# Reshaping an antibody against OsmC

Let's begin with an arginine. It sits on a helix of our target, the osmotically inducible protein OsmC from Eubacteriales, with another arginine next door and leucines and methionines close by. It offers a binder both a charged tip to pair with and a long stem to lean against.

Here is the target: MNSNLTVTADLINDKVRFSGTSRDNHEVIIDSIDGDGYTPLEIFLMSLATCSGMTLALLLRRMNKEVAELKVVASGERRTTPPSYFKSIHLIFELTSKDLQASEIEETIKLMEESMCPVWNMVKNNVDISSEYRITNSSL

And here is the starting antibody Fv: VH: EVQLVQSGAEVKKPGSSVKVSCKASGYTSGFIIDHWVRQAPGQGLEWIGEIVTRFDLTKYNQKFKDRATLTVDKSTSTAYMELSSLRSEDTAVYYCARKIILDPETLEIVWGQGTLVTVSS VL: DIQMTQSPSSVSASVGDRVTITCKASQSVGNELAWYQQKPGKSPKLLIYKEFGLRSGVPSRFSDSGSGTDFTLTISSLQPEDFATYFCQQEYKGSWTFGGGTKVEIK

The predicted pose of the binder on its target:
Amino acid sequence: MNSNLTVTADLINDKVRFSGTSRDNHEVIIDSIDGDGYTPLEIFLMSLATCSGMTLALLLRRMNKEVAELKVVASGERRTTPPSYFKSIHLIFELTSKDLQASEIEETIKLMEESMCPVWNMVKNNVDISSEYRITNSSL
Amino acid sequence: EVQLVQSGAEVKKPGSSVKVSCKASGYTSGFIIDHWVRQAPGQGLEWIGEIVTRFDLTKYNQKFKDRATLTVDKSTSTAYMELSSLRSEDTAVYYCARKIILDPETLEIVWGQGTLVTVSS
Amino acid sequence: DIQMTQSPSSVSASVGDRVTITCKASQSVGNELAWYQQKPGKSPKLLIYKEFGLRSGVPSRFSDSGSGTDFTLTISSLQPEDFATYFCQQEYKGSWTFGGGTKVEIK
């Protein structure tokens, strides 16, 4: 069993543009804020948003709950002094469901923070992470 | 190394009930779904239902909905399956199977050793 | 309920043979399909879990293919420890349904 993950980042211009690849066929372009690609901090926010979103969808599906739509918004506040890393990140989980109760999503998010979301758990002791959710009833 | 240990074999009369226990050892935290499956002699596997341990959410195979009850005692890490109004065709080995989701990419399924329930007059 | 139709019900084979087992679902189950191996007197053991890149210690001679309604388990070169009964199992929307089983016997 291979539990290791490997990514490659290749410099592809004479400045700072990188091609990030994994598993031969998964490419993302990463660049400065003024360039043509995602910044590294944006990739970090997307990693947290997608990891938590995937975990949430997986768990709710295992509870036989409908997830008609799911959007995750991750917003980070940076330090004003170097190094300008995120001091806090806020996650908003926006869901559409016919059968999801508030207590169920609250407990599921709590479980994600405690153990189930790997990216959340990698960073939660260095970055103040907060969350909220919004449920839209898909039944009329 | 999670292990599931089920209660011992039982002989029951038609019309009675049976309650099979399934105790887990070596538990770690995770998202846990306990499934119950039976296998009549010489037959295939038949799903009875599931319980999502943390939420006490149950789902039953329609065939068993009126006779099966799944519960969990969280303090002892023990799952239970009760089947009422027993008939001779309920004679089977009853298994618990625990699905443990540790993260989005890590899942384990652990089976108990099985419990023979014999229904005879 | 989703029915899983598994074939053949049995196969006689020799060590080194290629064995193919098929399952057909009565409706699409996407990739929510698993394969189990069961030996006499023992509980089932998970062999392959197709969904979500779940890791199992599956020997390289075992492979699966298909999606939706038609699924295949292949043992490319049968070994002595592979003589067992094999089941497919769907878990689309949380309910479990098993195929009828395929007994792989020594010829």
């Amino acid at each position: 069993m291979n539990s290791n993950l490997t990514v490659t980042a290749d410099l592809i211009n004479d400045k700072v543009r990188f091609s990030g690849t994994s598993r031969d066929n998964h490419e993302v372009i990463i660049d400065s804020i003024d360039g043509d690609g995602y910044t590294p901090l944006e990739i970090f926010l997307m990693s947290l948003a997608t990891c938590s979103g995937m975990t949430l969808a997986l768990l709710l599906r295992r509870m036989n709950k409908e997830v008609a739509e799911l959007k995750v918004v991750a917003s980070g506040e940076r330090r004003t002094t170097p190094p300008s890393y995120f001091k806090s990140i806020h996650l908003i989980f926006e869901l559409t469901s016919k059968d999801l109760q508030a207590s169920e999503i609250e407990e599921t998010i709590k479980l994600m923070e405690e153990s189930m979301c790997p990216v959340w758990n990698m960073v939660k002791n260095n970055v103040d992470i907060s969350s909220e959710y919004r449920i839209t009833n898909s039944s009329l | 190394e999670v292990q599931l240990v089920q209660s011992g074999a039982e002989v029951k009369k038609p019309g009675s009930s049976v309650k099979v226990s399934c105790k887990a050892s070596g538990y770690t935290s995770g998202f846990i779904i306990d499934h119950w499956v039976r296998q009549a002699p010489g037959q295939g596997l038949e799903w009875i239902g599931e319980i999502v341990t943390r939420f006490d959410l149950t789902k039953y195979n329609q065939k068993f909905k009126d006779r099966a009850t799944l519960t969990v005692d969280k303090s002892t890490s023990t799952a239970y399956m009760e089947l009422s109004s027993l008939r001779s065709e309920d004679t089977a080995v009853y298994y618990c199977a625990r699905k443990i989701i540790l993260d989005p990419e890590t899942l384990e399924i652990v089976w108990g050793q099985g419990t023979l329930v014999t229904v005879s007059s | 309920d989703i029915q899983m139709t598994q074939s053949p019900s049995s196969v006689s084979a020799s060590v080194g043979d290629r064995v193919t087992i098929t399952c057909k679902a009565s409706q699409s189950v996407g990739n929510e399909l698993a394969w189990y191996q069961q030996k006499p007197g023992k509980s089932p053991k998970l062999l392959i879990y197709k969904e979500f890149g779940l890791r199992s210690g599956v020997p390289s001679r075992f492979s699966d293919s298909g999606s939706g309604t038609d699924f295949t388990l292949t043992i490319s070169s049968l070994q002595p420890e592979d003589f067992a009964t094999y089941f497919c199992q769907q878990e689309y929307k949380g309910s479990w349904t098993f195929g009828g089983g395929t007994k792989v016997e020594i010829k």

Every structure and outcome you will meet is a computational prediction, and none comes from an assay. Numbering runs sequentially along each chain.

Our arginine is target R62. At the start, light-chain E51 and E91 form salt bridges with it, while heavy-chain F31, I33 and I101 rest against it. This design is our first lead, and we compare each mutant with the current lead.

## Heavy-chain E50N and light-chain E32Q

The variant with heavy-chain E50N and light-chain E32Q is predicted to lose affinity. Both replacements turn an acid into a neutral amide. In CDR-H2, the hydrogen bond to target N64 disappears. In CDR-L1, the salt bridge to target R61 goes, and the glutamine only grazes target R62. Either loss could be responsible, and we keep both glutamates.

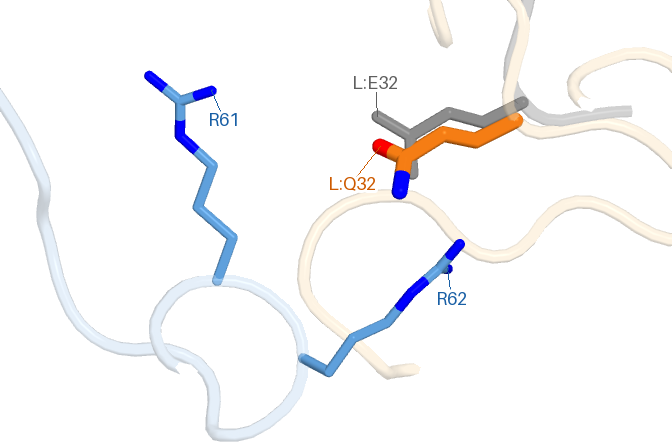
Light-chain E32Q, with the old side chain in gray, the new one in orange, and target R61 and R62 in blue. The close-ups each come from a single predicted structure, whose polar contacts are dashed; a bond that most other predictions lack is treated as absent in the text.

## Heavy-chain F55R and L57H

The binder with heavy-chain F55R and L57H is a far weaker predicted hit than the current lead. The original CDR-H2 residues both cover target M63, with the phenylalanine also reaching target E104 and E107, and the leucine target K65. Polar replacements may suit that methionine poorly, but the mutant cannot be placed reliably, so its contacts are unknown. We discard it.

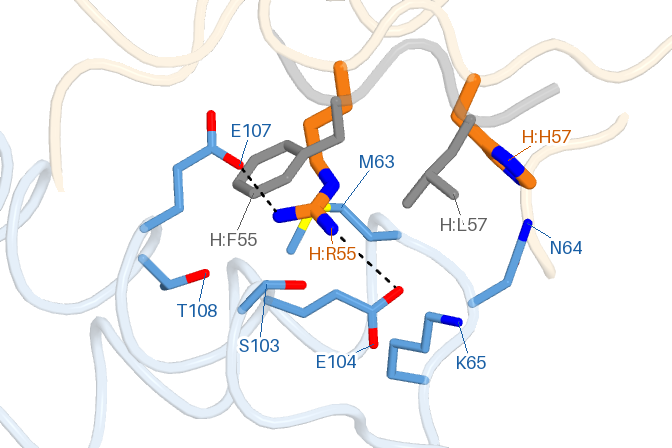
Heavy-chain F55R and L57H, with target residues including M63, K65, E104 and E107.

## Heavy-chain R54T and F55Y

Heavy-chain R54T with F55Y: a worse binder, by prediction. In the lead, this arginine lies against target L111 and forms salt bridges with target E107 and E114. Threonine lacks both its reach and its charge, while tyrosine adds a hydroxyl to the neighboring ring. With no trustworthy model of this complex, we cannot divide the blame, and the lead stands.

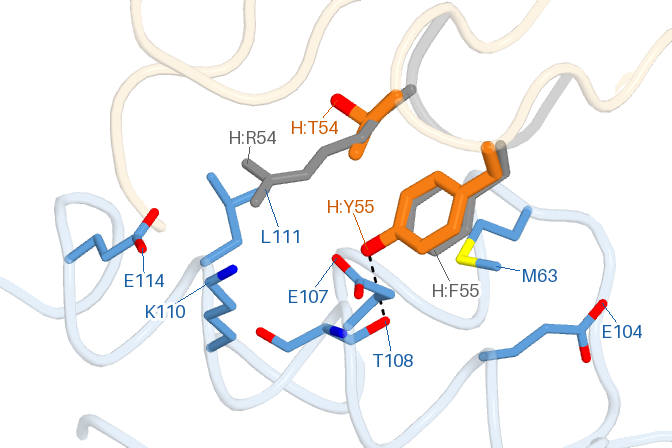
Heavy-chain R54T and F55Y, with target residues including M63, E107, L111 and E114.

## Light-chain R55S

The light-chain R55S variant's predicted engagement with the target likely remains steady. Neither side chain makes a lasting target contact from this CDR-L2 position, which may be why the charge is dispensable. We stay with arginine.

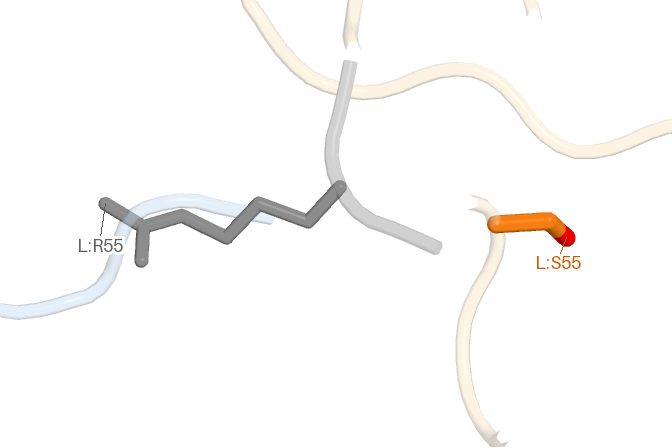
Light-chain R55S, with the old binder laid onto the new pose and no target residue near enough to draw.

## Heavy-chain P104Y

The heavy-chain P104Y variant gains predicted affinity. Proline in this CDR-H3 position touches target T55 and P118. Tyrosine keeps target P118 and trades T55 for C51 and M54, so its larger ring plausibly covers more nonpolar surface. Elsewhere, heavy-chain I101 picks up target L59, and heavy-chain F31 lets go of target R62. This mutant becomes the current lead.

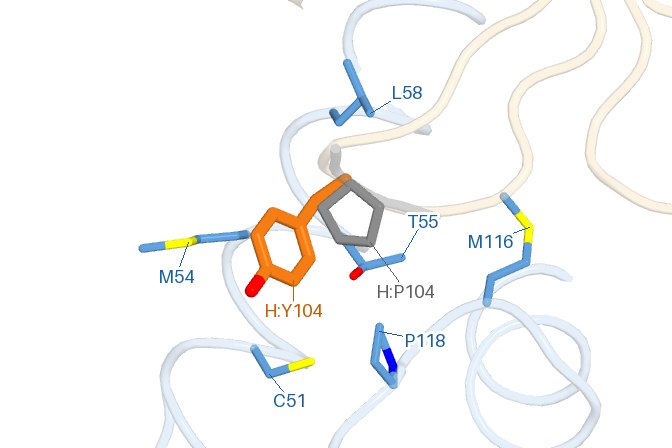
Heavy-chain P104Y, with target residues including C51, M54, T55 and P118.

## Heavy-chain D103T

The binder with heavy-chain D103T is modelled as a hit comparable to the current lead. Threonine rests on target P118 just as aspartate does, suggesting that the charge matters little. Heavy-chain Y104 now reaches target T55 and light-chain E91 leans on target R62, without evident benefit. Aspartate stays.

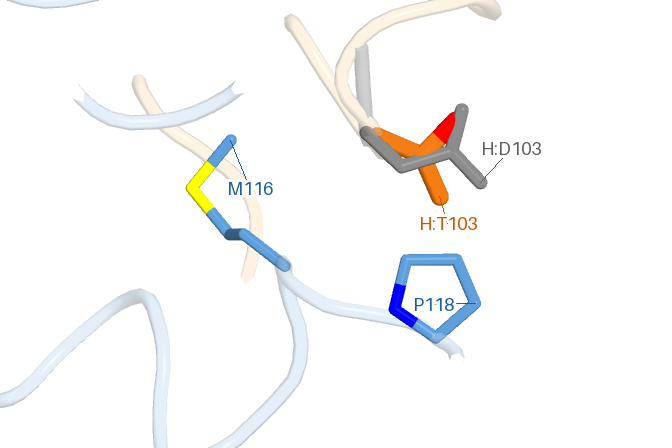
Heavy-chain D103T beside target M116 and P118.

## Heavy-chain R54K

Heavy-chain R54K: no change in predicted binding. Lysine reproduces the arginine's salt bridge to target E107 and its packing against target E107 and L111. A long stem with a positive tip seems sufficient here. The lead keeps its arginine.

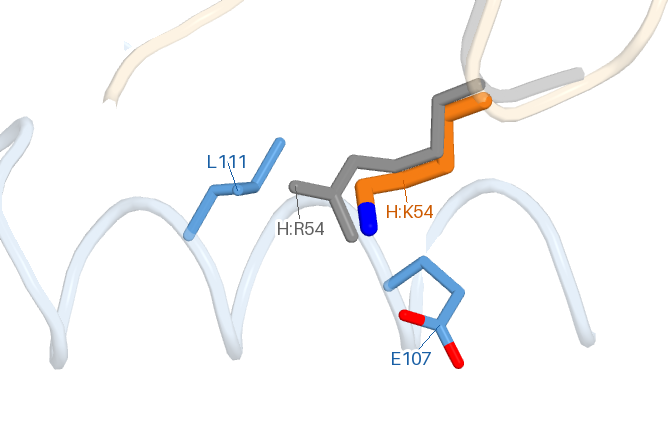
Heavy-chain R54K beside target E107 and L111.

## Heavy-chain L107A and light-chain K93E

With heavy-chain L107A and light-chain K93E, computed engagement with the target likely intensifies. The heavy-chain position has no persistent target contact before or after. In CDR-L3, lysine brushes target N64, and glutamate brushes target R61 as well, so reversing the charge may suit this arginine-rich patch.

Further off, heavy-chain Y104 reaches target T55, and target M1 gains packing from heavy-chain T106 and a backbone hydrogen bond with light-chain G53. Yet light-chain Y49 loses its hydrogen bond to target R62, and light-chain E51 its salt bridge to target R61. We cannot credit either replacement alone, and both go forward.

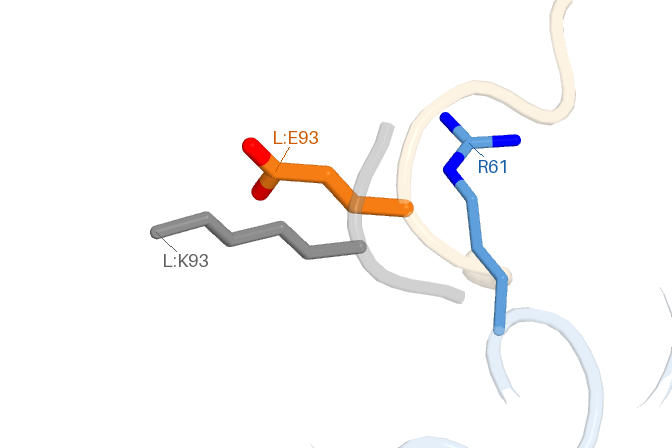
Light-chain K93E beside target R61.

## Light-chain Y92E

The light-chain Y92E variant is expected to lose affinity. This CDR-L3 tyrosine only skims target R61, and glutamate finds no stable partner. Packing is also lost between heavy-chain R54, I101 and Y104 and target E107, R62 and T55, respectively, although heavy-chain E50 gains a salt bridge to target R62. The cost may be indirect, since the local contacts explain little. We keep tyrosine.

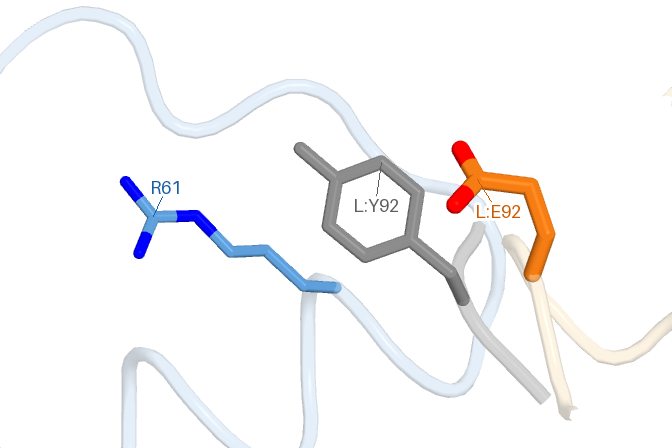
Light-chain Y92E beside target R61.

## Heavy-chain T106M

The binder with heavy-chain T106M is a predicted hit on a par with the current lead. Either CDR-H3 side chain lies against target M1, so the extra length finds no new partner. The backbone bond from light-chain G53 to target M1 vanishes at no apparent cost. Threonine remains.

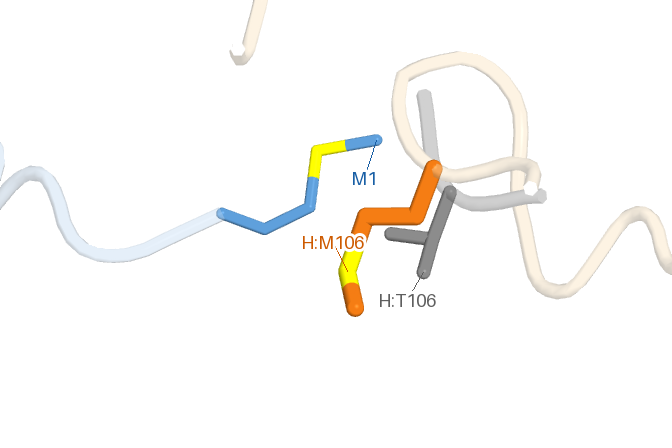
Heavy-chain T106M beside target M1.

## Heavy-chain I101E and light-chain E32S

Heavy-chain I101E with light-chain E32S: a worse binder, as modelled. The CDR-H3 isoleucine spans target L59, R62 and M116. Glutamate makes a salt bridge to that arginine but abandons the leucine and methionine. Meanwhile, serine gives up the bridges from light-chain E32 to target R61 and R62. The new charge pair apparently cannot repay the combined losses, and we take neither replacement.

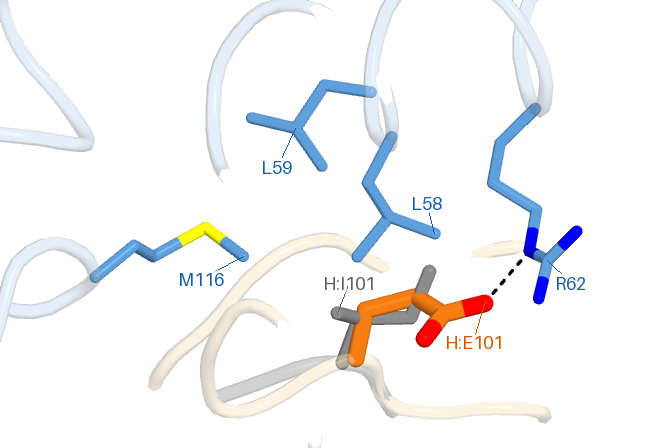
Heavy-chain I101E among target L58, L59, R62 and M116.

## Heavy-chain D103P

The heavy-chain D103P variant's modelled engagement likely fades. Aspartate in the current lead touches target M116 and P118, whereas proline holds only the methionine. Despite some gains in other loops, heavy-chain I101 slips off target L59 and M116, and heavy-chain Y104 off target T55. Since threonine is tolerated here, proline's constrained backbone may be distorting CDR-H3. We leave it behind.

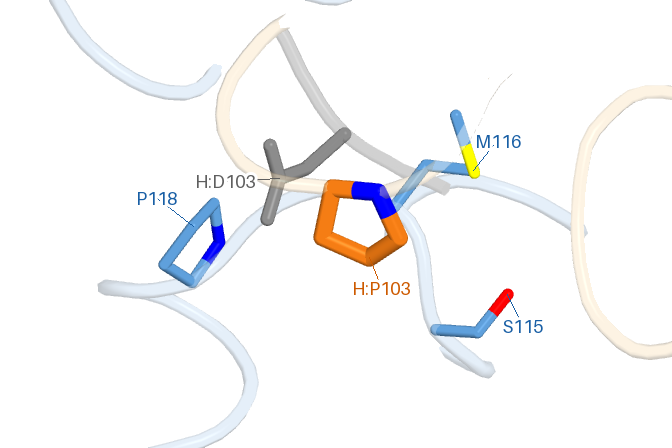
Heavy-chain D103P beside target S115, M116 and P118.

## Heavy-chain K99L

The heavy-chain K99L variant is computed to gain affinity. This CDR-H3 lysine holds a positive charge close to target R62, while leucine is neutral and makes only glancing contact. Relief of repulsion is the likely explanation. Notice that the gain comes even though target R62 loses a salt bridge from light-chain E32 and a backbone hydrogen bond with light-chain E91. We carry leucine forward.

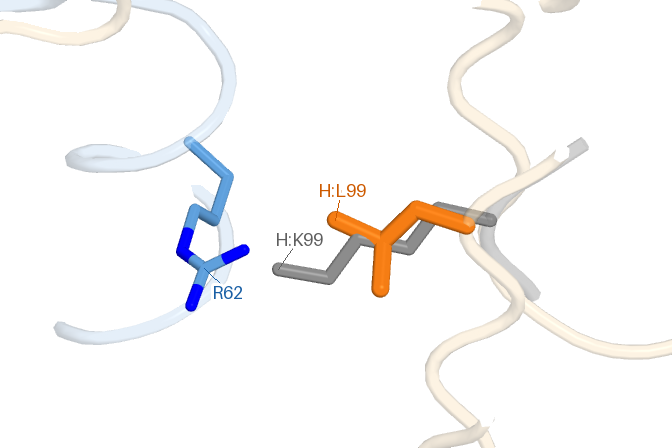
Heavy-chain K99L beside target R62.

## Heavy-chain F31I and light-chain G53L

The binder with heavy-chain F31I and light-chain G53L is predicted to be a much weaker hit than the current lead. In CDR-H1, phenylalanine sits among target L59, M63 and M116. Isoleucine exchanges target M63 for L111. In CDR-L2, leucine loses glycine's faint touch on target M1 and may restrict the loop. These modest shifts do not fully explain so large a drop, and either replacement could contribute. The lead is unchanged.

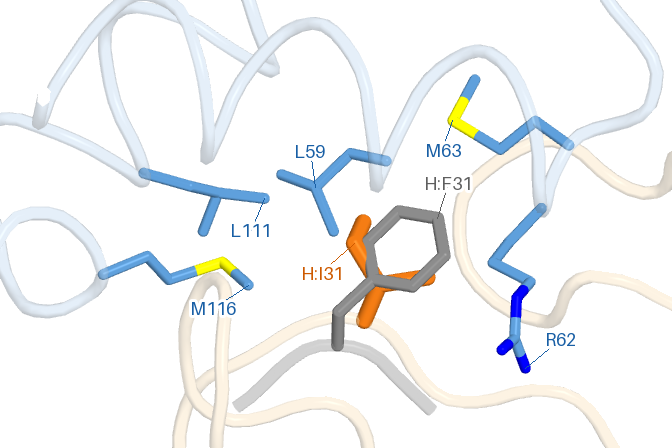
Heavy-chain F31I among target L59, R62, M63, L111 and M116.

## Heavy-chain F55Y

Heavy-chain F55Y alone: essentially no change in computed binding. The ring still covers target M63, E104 and E107, and tyrosine adds a hydrogen bond to target T108, perhaps merely replacing one with water. This points toward heavy-chain R54T as the trouble in the earlier pair, although the lead has changed since. We retain phenylalanine.

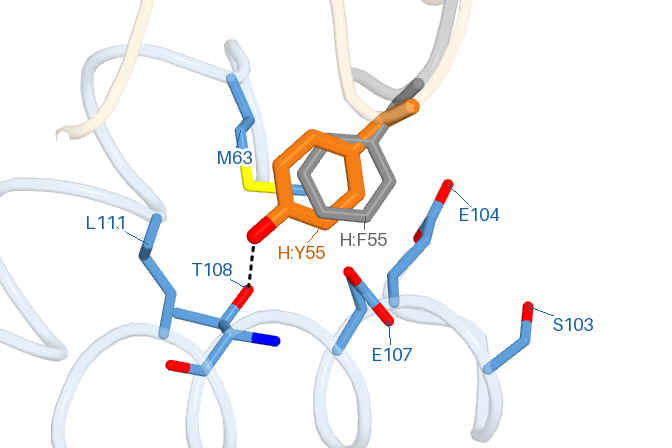
Heavy-chain F55Y, with target residues including M63, E104, E107 and T108.

## Heavy-chain F31L

The heavy-chain F31L variant's predicted engagement likely fades. Leucine keeps target L59 and M116 but misses M63, and light-chain E51 loses its salt bridge to target R62. Isoleucine misses the same methionine, suggesting that it takes the broad aromatic ring to span this patch. Phenylalanine stays.

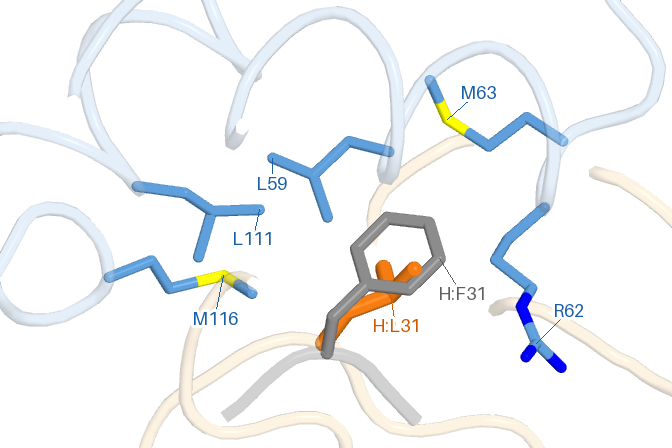
Heavy-chain F31L among target L59, R62, M63, L111 and M116.

## Heavy-chain K99L, P104Y and L107A with light-chain K93E

These replacements together give our best design. Its predicted binding is far better than that of the starting antibody, and its interface is modelled with moderate confidence.

Here is its sequence: VH: EVQLVQSGAEVKKPGSSVKVSCKASGYTSGFIIDHWVRQAPGQGLEWIGEIVTRFDLTKYNQKFKDRATLTVDKSTSTAYMELSSLRSEDTAVYYCARLIILDYETAEIVWGQGTLVTVSS VL: DIQMTQSPSSVSASVGDRVTITCKASQSVGNELAWYQQKPGKSPKLLIYKEFGLRSGVPSRFSDSGSGTDFTLTISSLQPEDFATYFCQQEYEGSWTFGGGTKVEIK

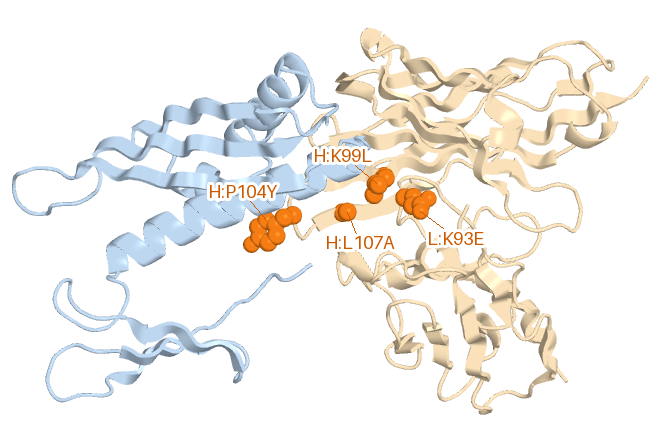
The whole final complex, with the target in pale blue, the binder in pale orange, and side chains that differ from the start as orange spheres.

So what does OsmC want? Around target R61 and R62, the predictions favor acidic partners, supplied by light-chain E32, E51 and E91, and a neutral leucine at heavy-chain position 99. Over the nonpolar surface, they favor aromatic rings: heavy-chain F31 across target L59, M63 and M116, heavy-chain Y104 on target C51, M54 and P118, and phenylalanine or tyrosine at heavy-chain position 55. Heavy-chain position 54 suits a long, positive side chain facing target E107. The case for keeping hydrophobic heavy-chain L57 and I101, and acidic heavy-chain E50 and light-chain E32, rests on paired replacements.

The predictions disfavor a positive charge beside target R62, a smaller aliphatic residue at heavy-chain position 31, and proline at heavy-chain position 103. They also caution against adding an acid simply because a target arginine is near, especially where it costs existing packing.